# Design review: a minibinder for an I-HmuI-like NUMOD-like domain protein

The target is a DNA endonuclease I-HmuI-like NUMOD-like domain-containing protein from unclassified Caudoviricetes.

Target sequence: MAVFIPVIATSIATGQKFAYKSMSEAARLGGFDRSCIFSCIHGQSESHGGFTFTTRAKLRPQKGPTAHHRIADCLNSGMTREETAKHLNISTKTIRSRLPICRRLGLINEGI

Starting binder sequence: MSREERVRAMMRAHARKVRGAKSKRDVELLLFVPHPESIQAARNEEQQERIIRVFKAAKREYEASKRSASKQELVDLHLRYIALYERVLLQ

This is the structural model for those sequences.
């Protein structure tokens, strides 16, 4: 299902901003890779092609593993709670509320 | 200011930034900035398609040489493609 998320590409070198109606439009008219734009918007990558990518749209969580599985994956990879919150676009309070379930299910290392 | 003067000024500004860059990384961060500006400056969809073709050629050339290219080689690449964008936009 296509989702039209508006995209702002900001040049790292110049600070110039370019607005697009969607990730597909940014790819075609801006010359960017759509999957790399997606990664930047969702916090998985910092930049692509000399640009950063942001959106004013509220992002919905990706379908897939539950919130506590996604949190556990980030923490086990060495991310802090603050980094995890930024990466998943959730609050640190949400992370703290899910830690007991993560521990009970054995999803994260002890000491985290 | 005429459209021609605006296009030429835009391209001169890009050329100044590229010539003034102090490292290979700085040139790389500038390399693709003229493309979205040129798309915005195009008269019509036909010019946009020509700009896209110039960009694809530039990207292909950059990707083929980026590991081995010197800073100056990337500056020269950038200046050549700035000139091509300008030529398309002024047609």
């Amino acid at each position: 299902m296509a989702v039209f998320i508006p995209v702002i590409a900001t040049s790292i070198a110049t600070g110039q901003k370019f607005a697009y109606k969607s990730m597909s439009e940014a790819a075609r008219l801006g010359g960017f890779d759509r999957s790399c734009i997606f990664s930047c918007i969702h916090g998985q990558s910092e930049s692509h092609g000399g640009f950063t990518f942001t959106t004013r749209a509220k992002l919905r969580p990706q379908k897939g593993p539950t919130a506590h599985h996604r949190i556990a994956d980030c923490l086990n990879s060495g991310m802090t709670r603050e980094e995890t919150a930024k990466h998943l676009n959730i609050s640190t309070k949400t992370i703290r509320s899910r830690l007991p379930i993560c521990r009970r299910l054995g999803l994260i290392n002890e000491g985290i | 200011m005429s459209r021609e003067e605006r296009v030429r000024a835009m391209m001169r500004a890009h050329a100044r930034k590229v010539r003034g860059a102090k490292s290979k990384r700085d040139v790389e961060l500038l390399l693709f900035v003229p493309h979205p500006e040129s798309i915005q400056a195009a008269r019509n969809e036909e010019q946009q398609e020509r700009i896209i073709r110039v960009f694809k050629a530039a990207k292909r050339e950059y990707e083929a040489s980026k590991r081995s290219a010197s800073k100056q080689e990337l500056v020269d690449l950038h200046l050549r493609y700035i000139a091509l964008y300008e030529r398309v936009l002024l047609q």

Every structure and every effect on binding described here is computed, not measured.

## Trial 1: Leu29Glu

With Leu29Glu applied, predicted binding is reduced. Leu29, in the binder's second helix, rests against target Ile12, whereas the glutamate variant cannot be placed reliably. A charge is probably a poor partner for that aliphatic side chain. The starting design remains the incumbent.

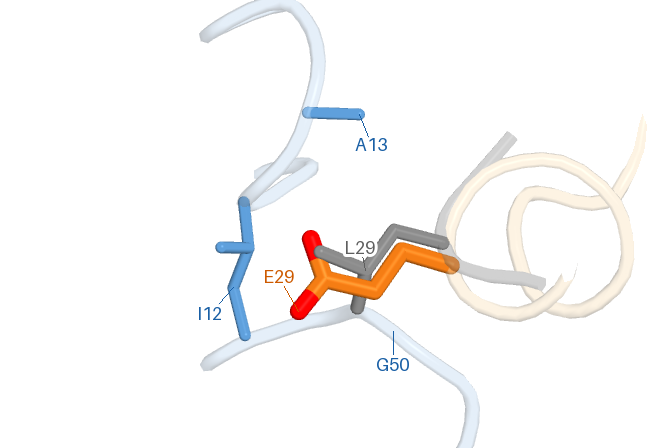
Leu29Glu laid onto the earlier design's pose, with the old side chain gray, the new one orange, and target Ile12, Ala13 and Gly50 blue. Dashes in these pictures mark polar contacts in a single prediction; only those that persist from model to model count as bonds in the text.

## Trial 2: Gln40Phe

Gln40Phe leaves the design a weaker predicted binder. Gln40, in helix 2, lies against target Phe18. The variant has no dependable bound arrangement, so it is only a guess that a bulky, rigid ring fits poorly here. The incumbent keeps glutamine.

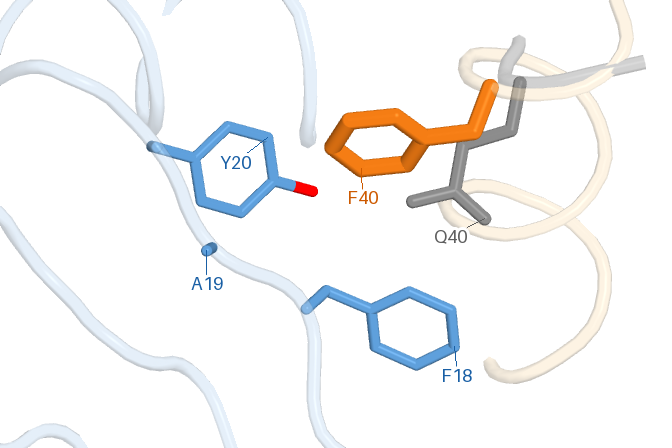
Gln40Phe with target Phe18, Ala19 and Tyr20.

## Trial 3: Ala58Leu

Computed affinity following Ala58Leu turns out higher. Neither residue at this helix 3 position holds a steady contact with the target, but neighboring binder Lys59 gains a hydrogen bond to the backbone of target Gly31. The larger side chain may act indirectly, by adjusting how the helix sits. The substitution is carried forward.

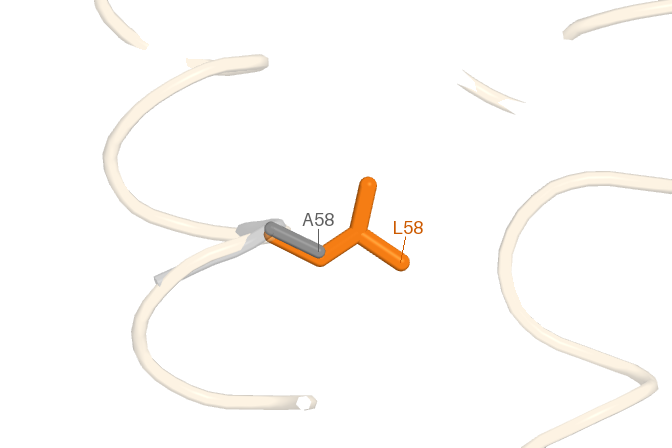
Ala58Leu, with no target residue close enough to be drawn.

## Trial 4: Glu37Leu

In the model, Glu37Leu renders the binder stickier toward the target. Glu37, in helix 2, hydrogen-bonds to target Gln16 and leans on target Phe18. Leucine gives up the bond and keeps the ring contact, suggesting that a nonpolar partner for Phe18 is worth more than the polar interaction. Leu37 joins the incumbent.

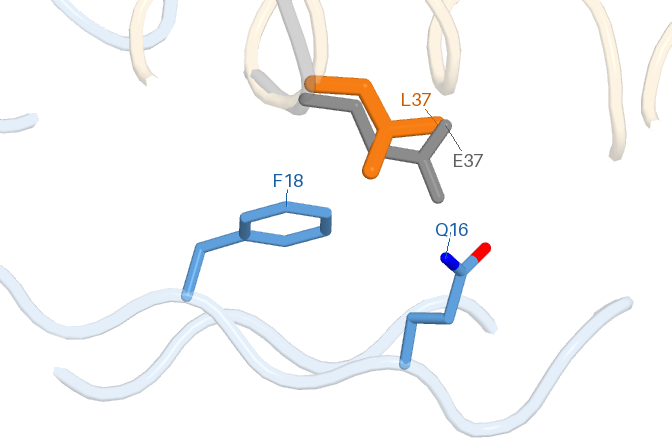
Glu37Leu with target Gln16 and Phe18.

## Trial 5: Ile39Leu

When Ile39Leu goes into the binder, predicted affinity falls sharply. Both isomers reach target Leu29 from helix 2, so the contacts do not explain the loss. The beta-branched shape of isoleucine may provide a fit that leucine cannot reproduce. Ile39 stays.

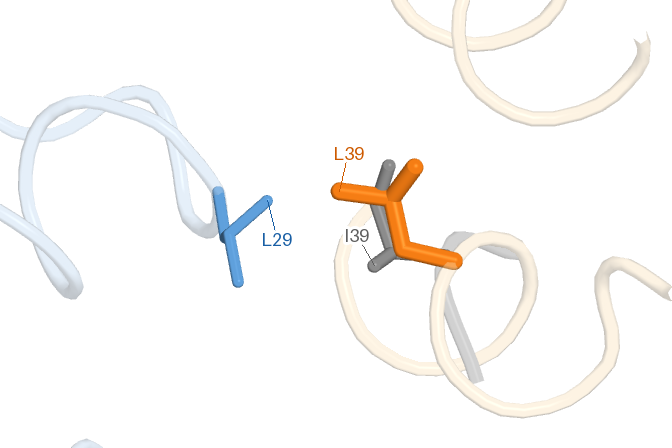
Ile39Leu beside target Leu29.

## Trial 6: Phe32Tyr

With Phe32Tyr, modelled binding stays about where it was. Binder Phe32, in helix 2, sits against target Gly49, and tyrosine extends that contact to target Gly31, Phe32 and Phe51. The wider footprint brings no evident benefit, and the incumbent keeps phenylalanine.

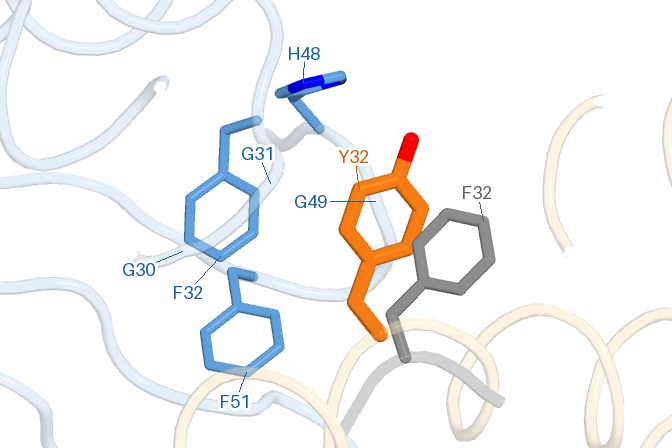
Binder Phe32Tyr with target Gly30, Gly31, Phe32, His48, Gly49 and Phe51.

## Trial 7: Val33Leu

With Val33Leu applied, binding is expected to be roughly maintained. Val33, in helix 2, meets target Phe51, while the longer leucine also reaches target Ser11, Thr14 and Phe18. Valine apparently supplies what this position needs already, and it is retained.

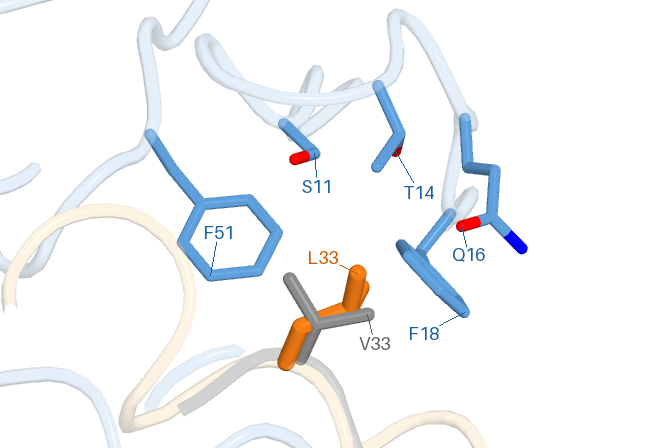
Val33Leu with target Ser11, Thr14, Gln16, Phe18 and Phe51.

## Trial 8: Leu29Lys

Leu29Lys leaves the design a weaker binder in the prediction. Like leucine, lysine lies against target Ile12, so no lost contact accounts for the drop. Since glutamate also fares worse, the position seems to prefer a nonpolar side chain to a charge of either sign. The incumbent stands.

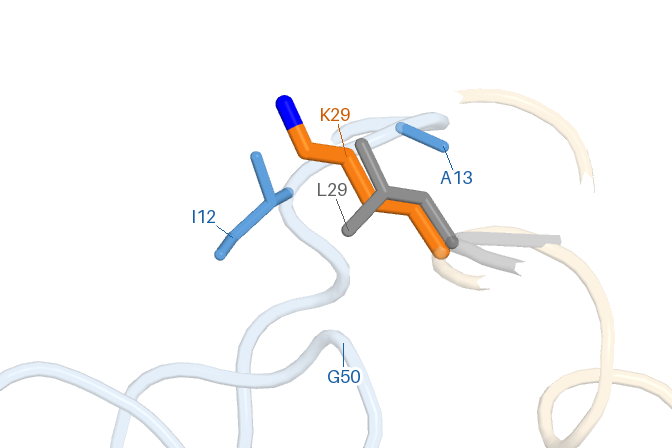
Leu29Lys with target Ile12, Ala13 and Gly50.

## Trial 9: Pro36Leu

Predicted affinity following Pro36Leu turns out higher. Pro36, in helix 2, touches only target Phe18, whereas leucine also engages target Gly30, Phe32 and Phe51. Elsewhere, binder Phe32 gains contact with target Phe32 and Phe51, and binder Leu29 loses contact with target Ile12.

Leucine plausibly fills the space among the target's aromatic rings more fully. Replacing proline also restores a backbone amide hydrogen, which may steady the helix. Leu36 is carried forward alongside Leu37 and Leu58.

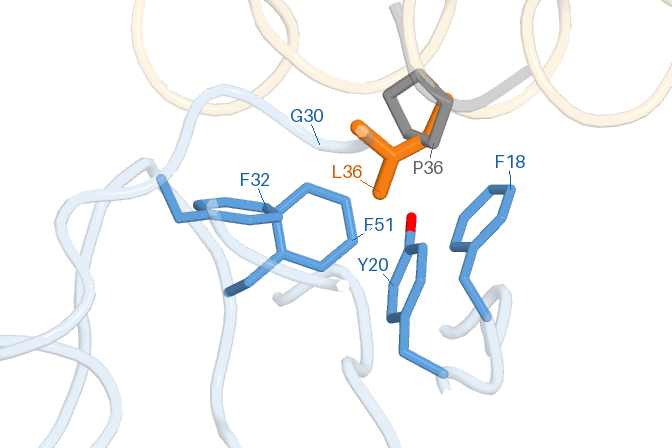
Pro36Leu with target Phe18, Tyr20, Gly30, Phe32 and Phe51.

## Trial 10: Gln48Phe

When Gln48Phe is introduced, computed affinity falls steeply. Gln48, in helix 3, only grazes target Leu29, and phenylalanine makes no lasting contact. So small a change in contact hardly explains so large a loss, though the ring might disturb the binder's own packing. The substitution is dropped.

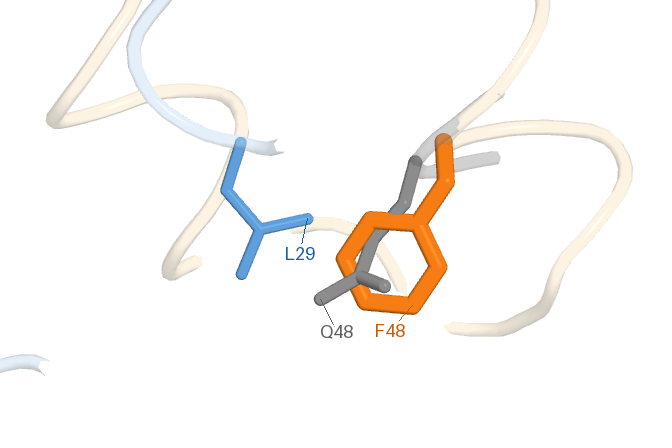
Gln48Phe with target Leu29.

## Trial 11: Phe32Met

With Phe32Met, predicted binding goes down. Methionine keeps the ring's contacts with target Phe32, Gly49 and Phe51 and adds target Gly31. However, binder Phe55 loses its contact with that glycine, and binder Lys59 loses its hydrogen bond to it. The flexible chain may therefore cost helix 3 its hold on this loop. The incumbent is unchanged.

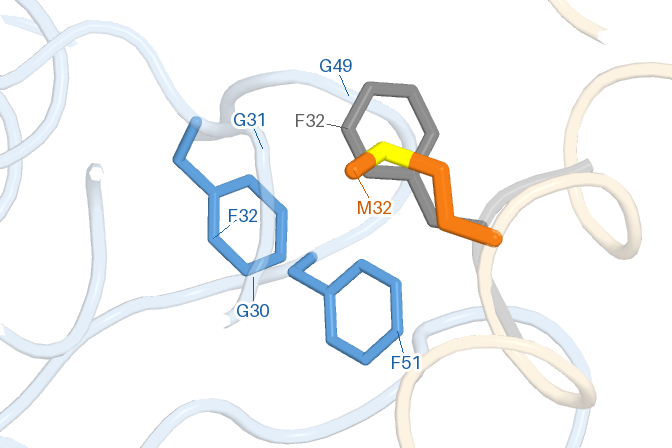
Binder Phe32Met with target Gly30, Gly31, Phe32, Gly49 and Phe51.

## Trial 12: Phe32Tyr

Now tried with Leu36 in place, Phe32Tyr renders the modelled binder about as sticky as the incumbent. Either ring lies against target Phe32, Gly49 and Phe51. Together with the methionine result, this suggests that the aromatic ring matters and the hydroxyl is merely tolerated. Phenylalanine stays.

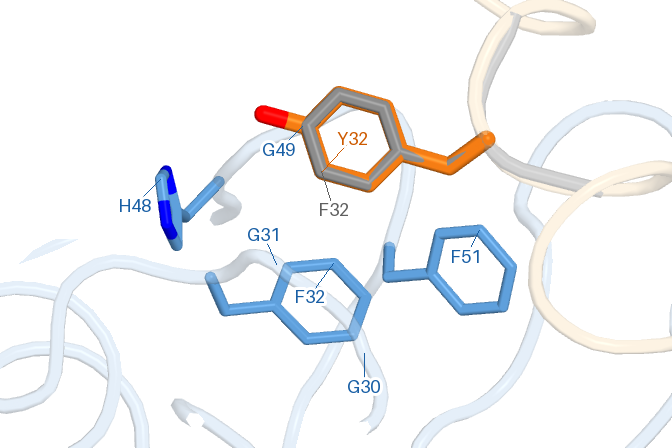
Binder Phe32Tyr beside target Gly30, Gly31, Phe32, His48, Gly49 and Phe51.

## Trial 13: Val33Leu

With Val33Leu applied to the Leu36 incumbent, predicted binding is essentially maintained. Leucine trades valine's contact with target Phe51 for target Thr14 and Phe18. The position appears to accept either aliphatic residue in both backgrounds, and valine is kept.

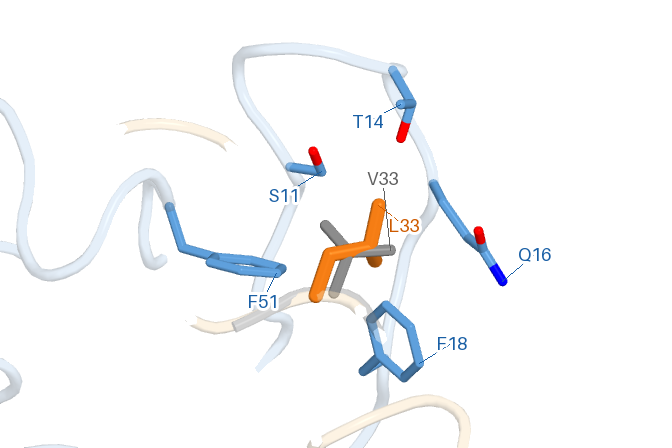
Val33Leu beside target Ser11, Thr14, Gln16, Phe18 and Phe51.

## Trial 14: Lys17Leu

Lys17Leu leaves the design about as good a predicted binder as the incumbent. Binder Lys17, in helix 1, rests on target Thr14, which the shorter leucine only brushes. That contact probably contributes little. The substitution is not adopted.

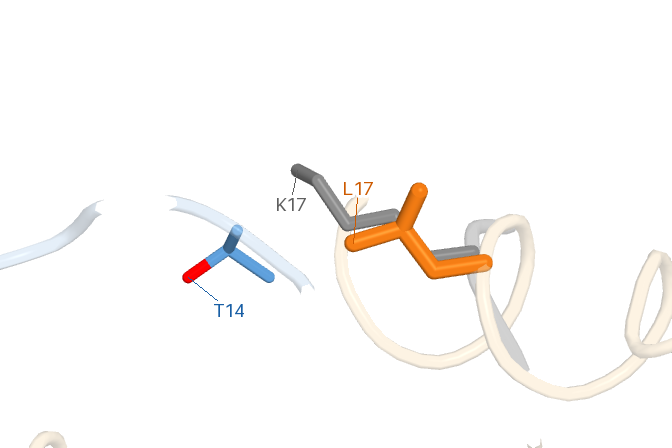
Lys17Leu with target Thr14.

## Trial 15: His35Asn

Computed affinity following His35Asn turns out much the same. His35, in helix 2, hydrogen-bonds to the backbone of target Leu29 and lies against target Gly30. Asparagine bonds to the backbone of both, while binder Leu36 gains contact with target Tyr20. Either polar side chain seems able to satisfy this stretch of backbone. Histidine remains.

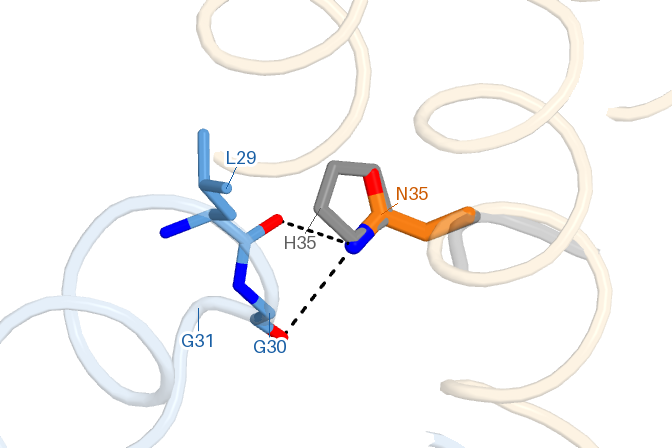
His35Asn with target Leu29, Gly30 and Gly31.

## Trial 16: Glu49Asp

When Glu49Asp goes into the binder, predicted affinity roughly holds. Neither acid at this helix 3 position engages the target consistently, so shortening the side chain while keeping its charge probably changes little at the interface. The incumbent keeps glutamate.

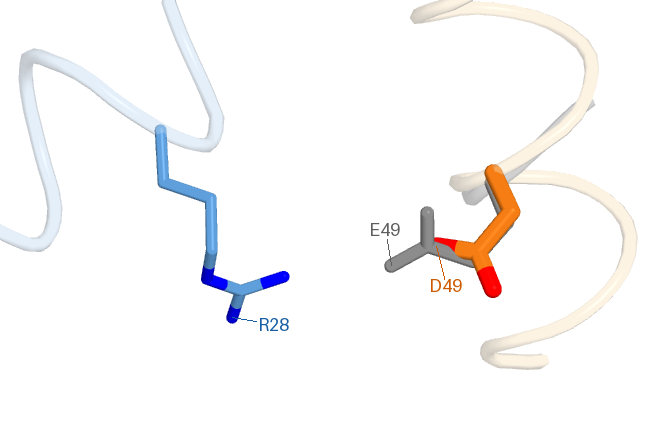
Glu49Asp with target Arg28.

## Trial 17: Gln40Leu

With Gln40Leu, modelled binding stays about level. Leucine preserves glutamine's contact with target Phe18, and binder Leu29 regains contact with target Ile12. Since a nonpolar residue is tolerated, the earlier loss with phenylalanine more likely reflects size or shape than lost polarity. Gln40 is retained.

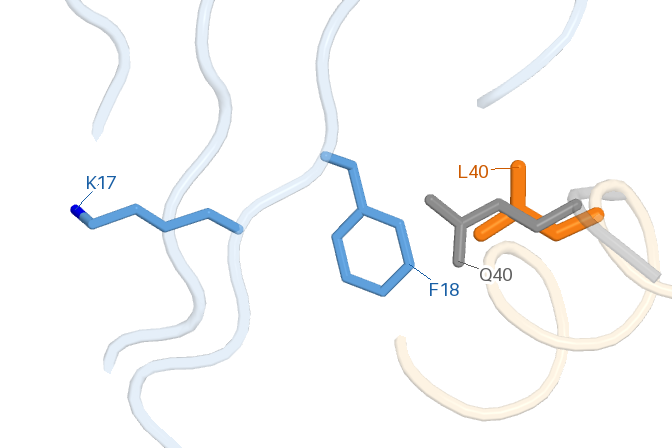
Gln40Leu with target Lys17 and Phe18.

## The final design

The best design is Pro36Leu/Glu37Leu/Ala58Leu. It is predicted to bind far better than the starting design, and its interface is modelled with confidence.

Final binder sequence: MSREERVRAMMRAHARKVRGAKSKRDVELLLFVPHLLSIQAARNEEQQERIIRVFKALKREYEASKRSASKQELVDLHLRYIALYERVLLQ

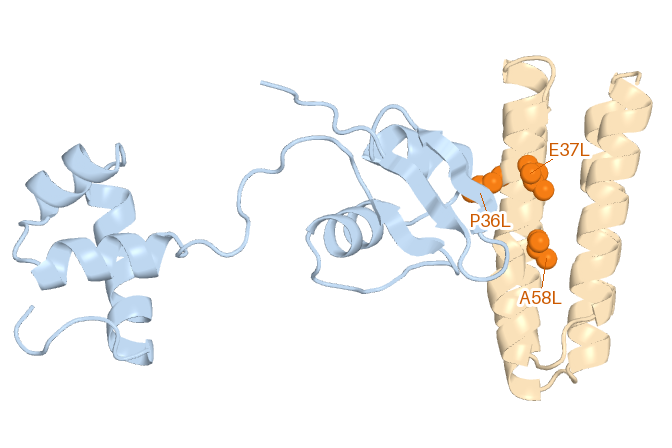
The whole final complex, with the target pale blue, the binder pale orange and the Pro36Leu/Glu37Leu/Ala58Leu side chains as orange spheres.

## What this target wants from a binder

The predictions favor a largely nonpolar face of helix 2 laid across target Phe18, Phe32 and Phe51 and the nearby glycine loops. On the binder, that means leucine at 36 among the rings, leucine at 37 against target Phe18, phenylalanine or tyrosine at 32, valine or leucine at 33, and isoleucine at 39 against target Leu29. Binder position 40 accepts glutamine or leucine.

The favored hydrogen bonds go to the target's backbone: from histidine or asparagine at binder position 35 to target Leu29, and from binder Lys59 to target Gly31, where binder Phe55 also rests. Leucine at binder position 58 appears to support this arrangement without steadily touching the target.

The predictions disfavor a charge at binder position 29, methionine at 32 and phenylalanine at 40, and they most strongly disfavor leucine at 39 and phenylalanine at 48. Touching more target residues is not enough to raise predicted affinity, and even an exchange of isomers can lower it greatly.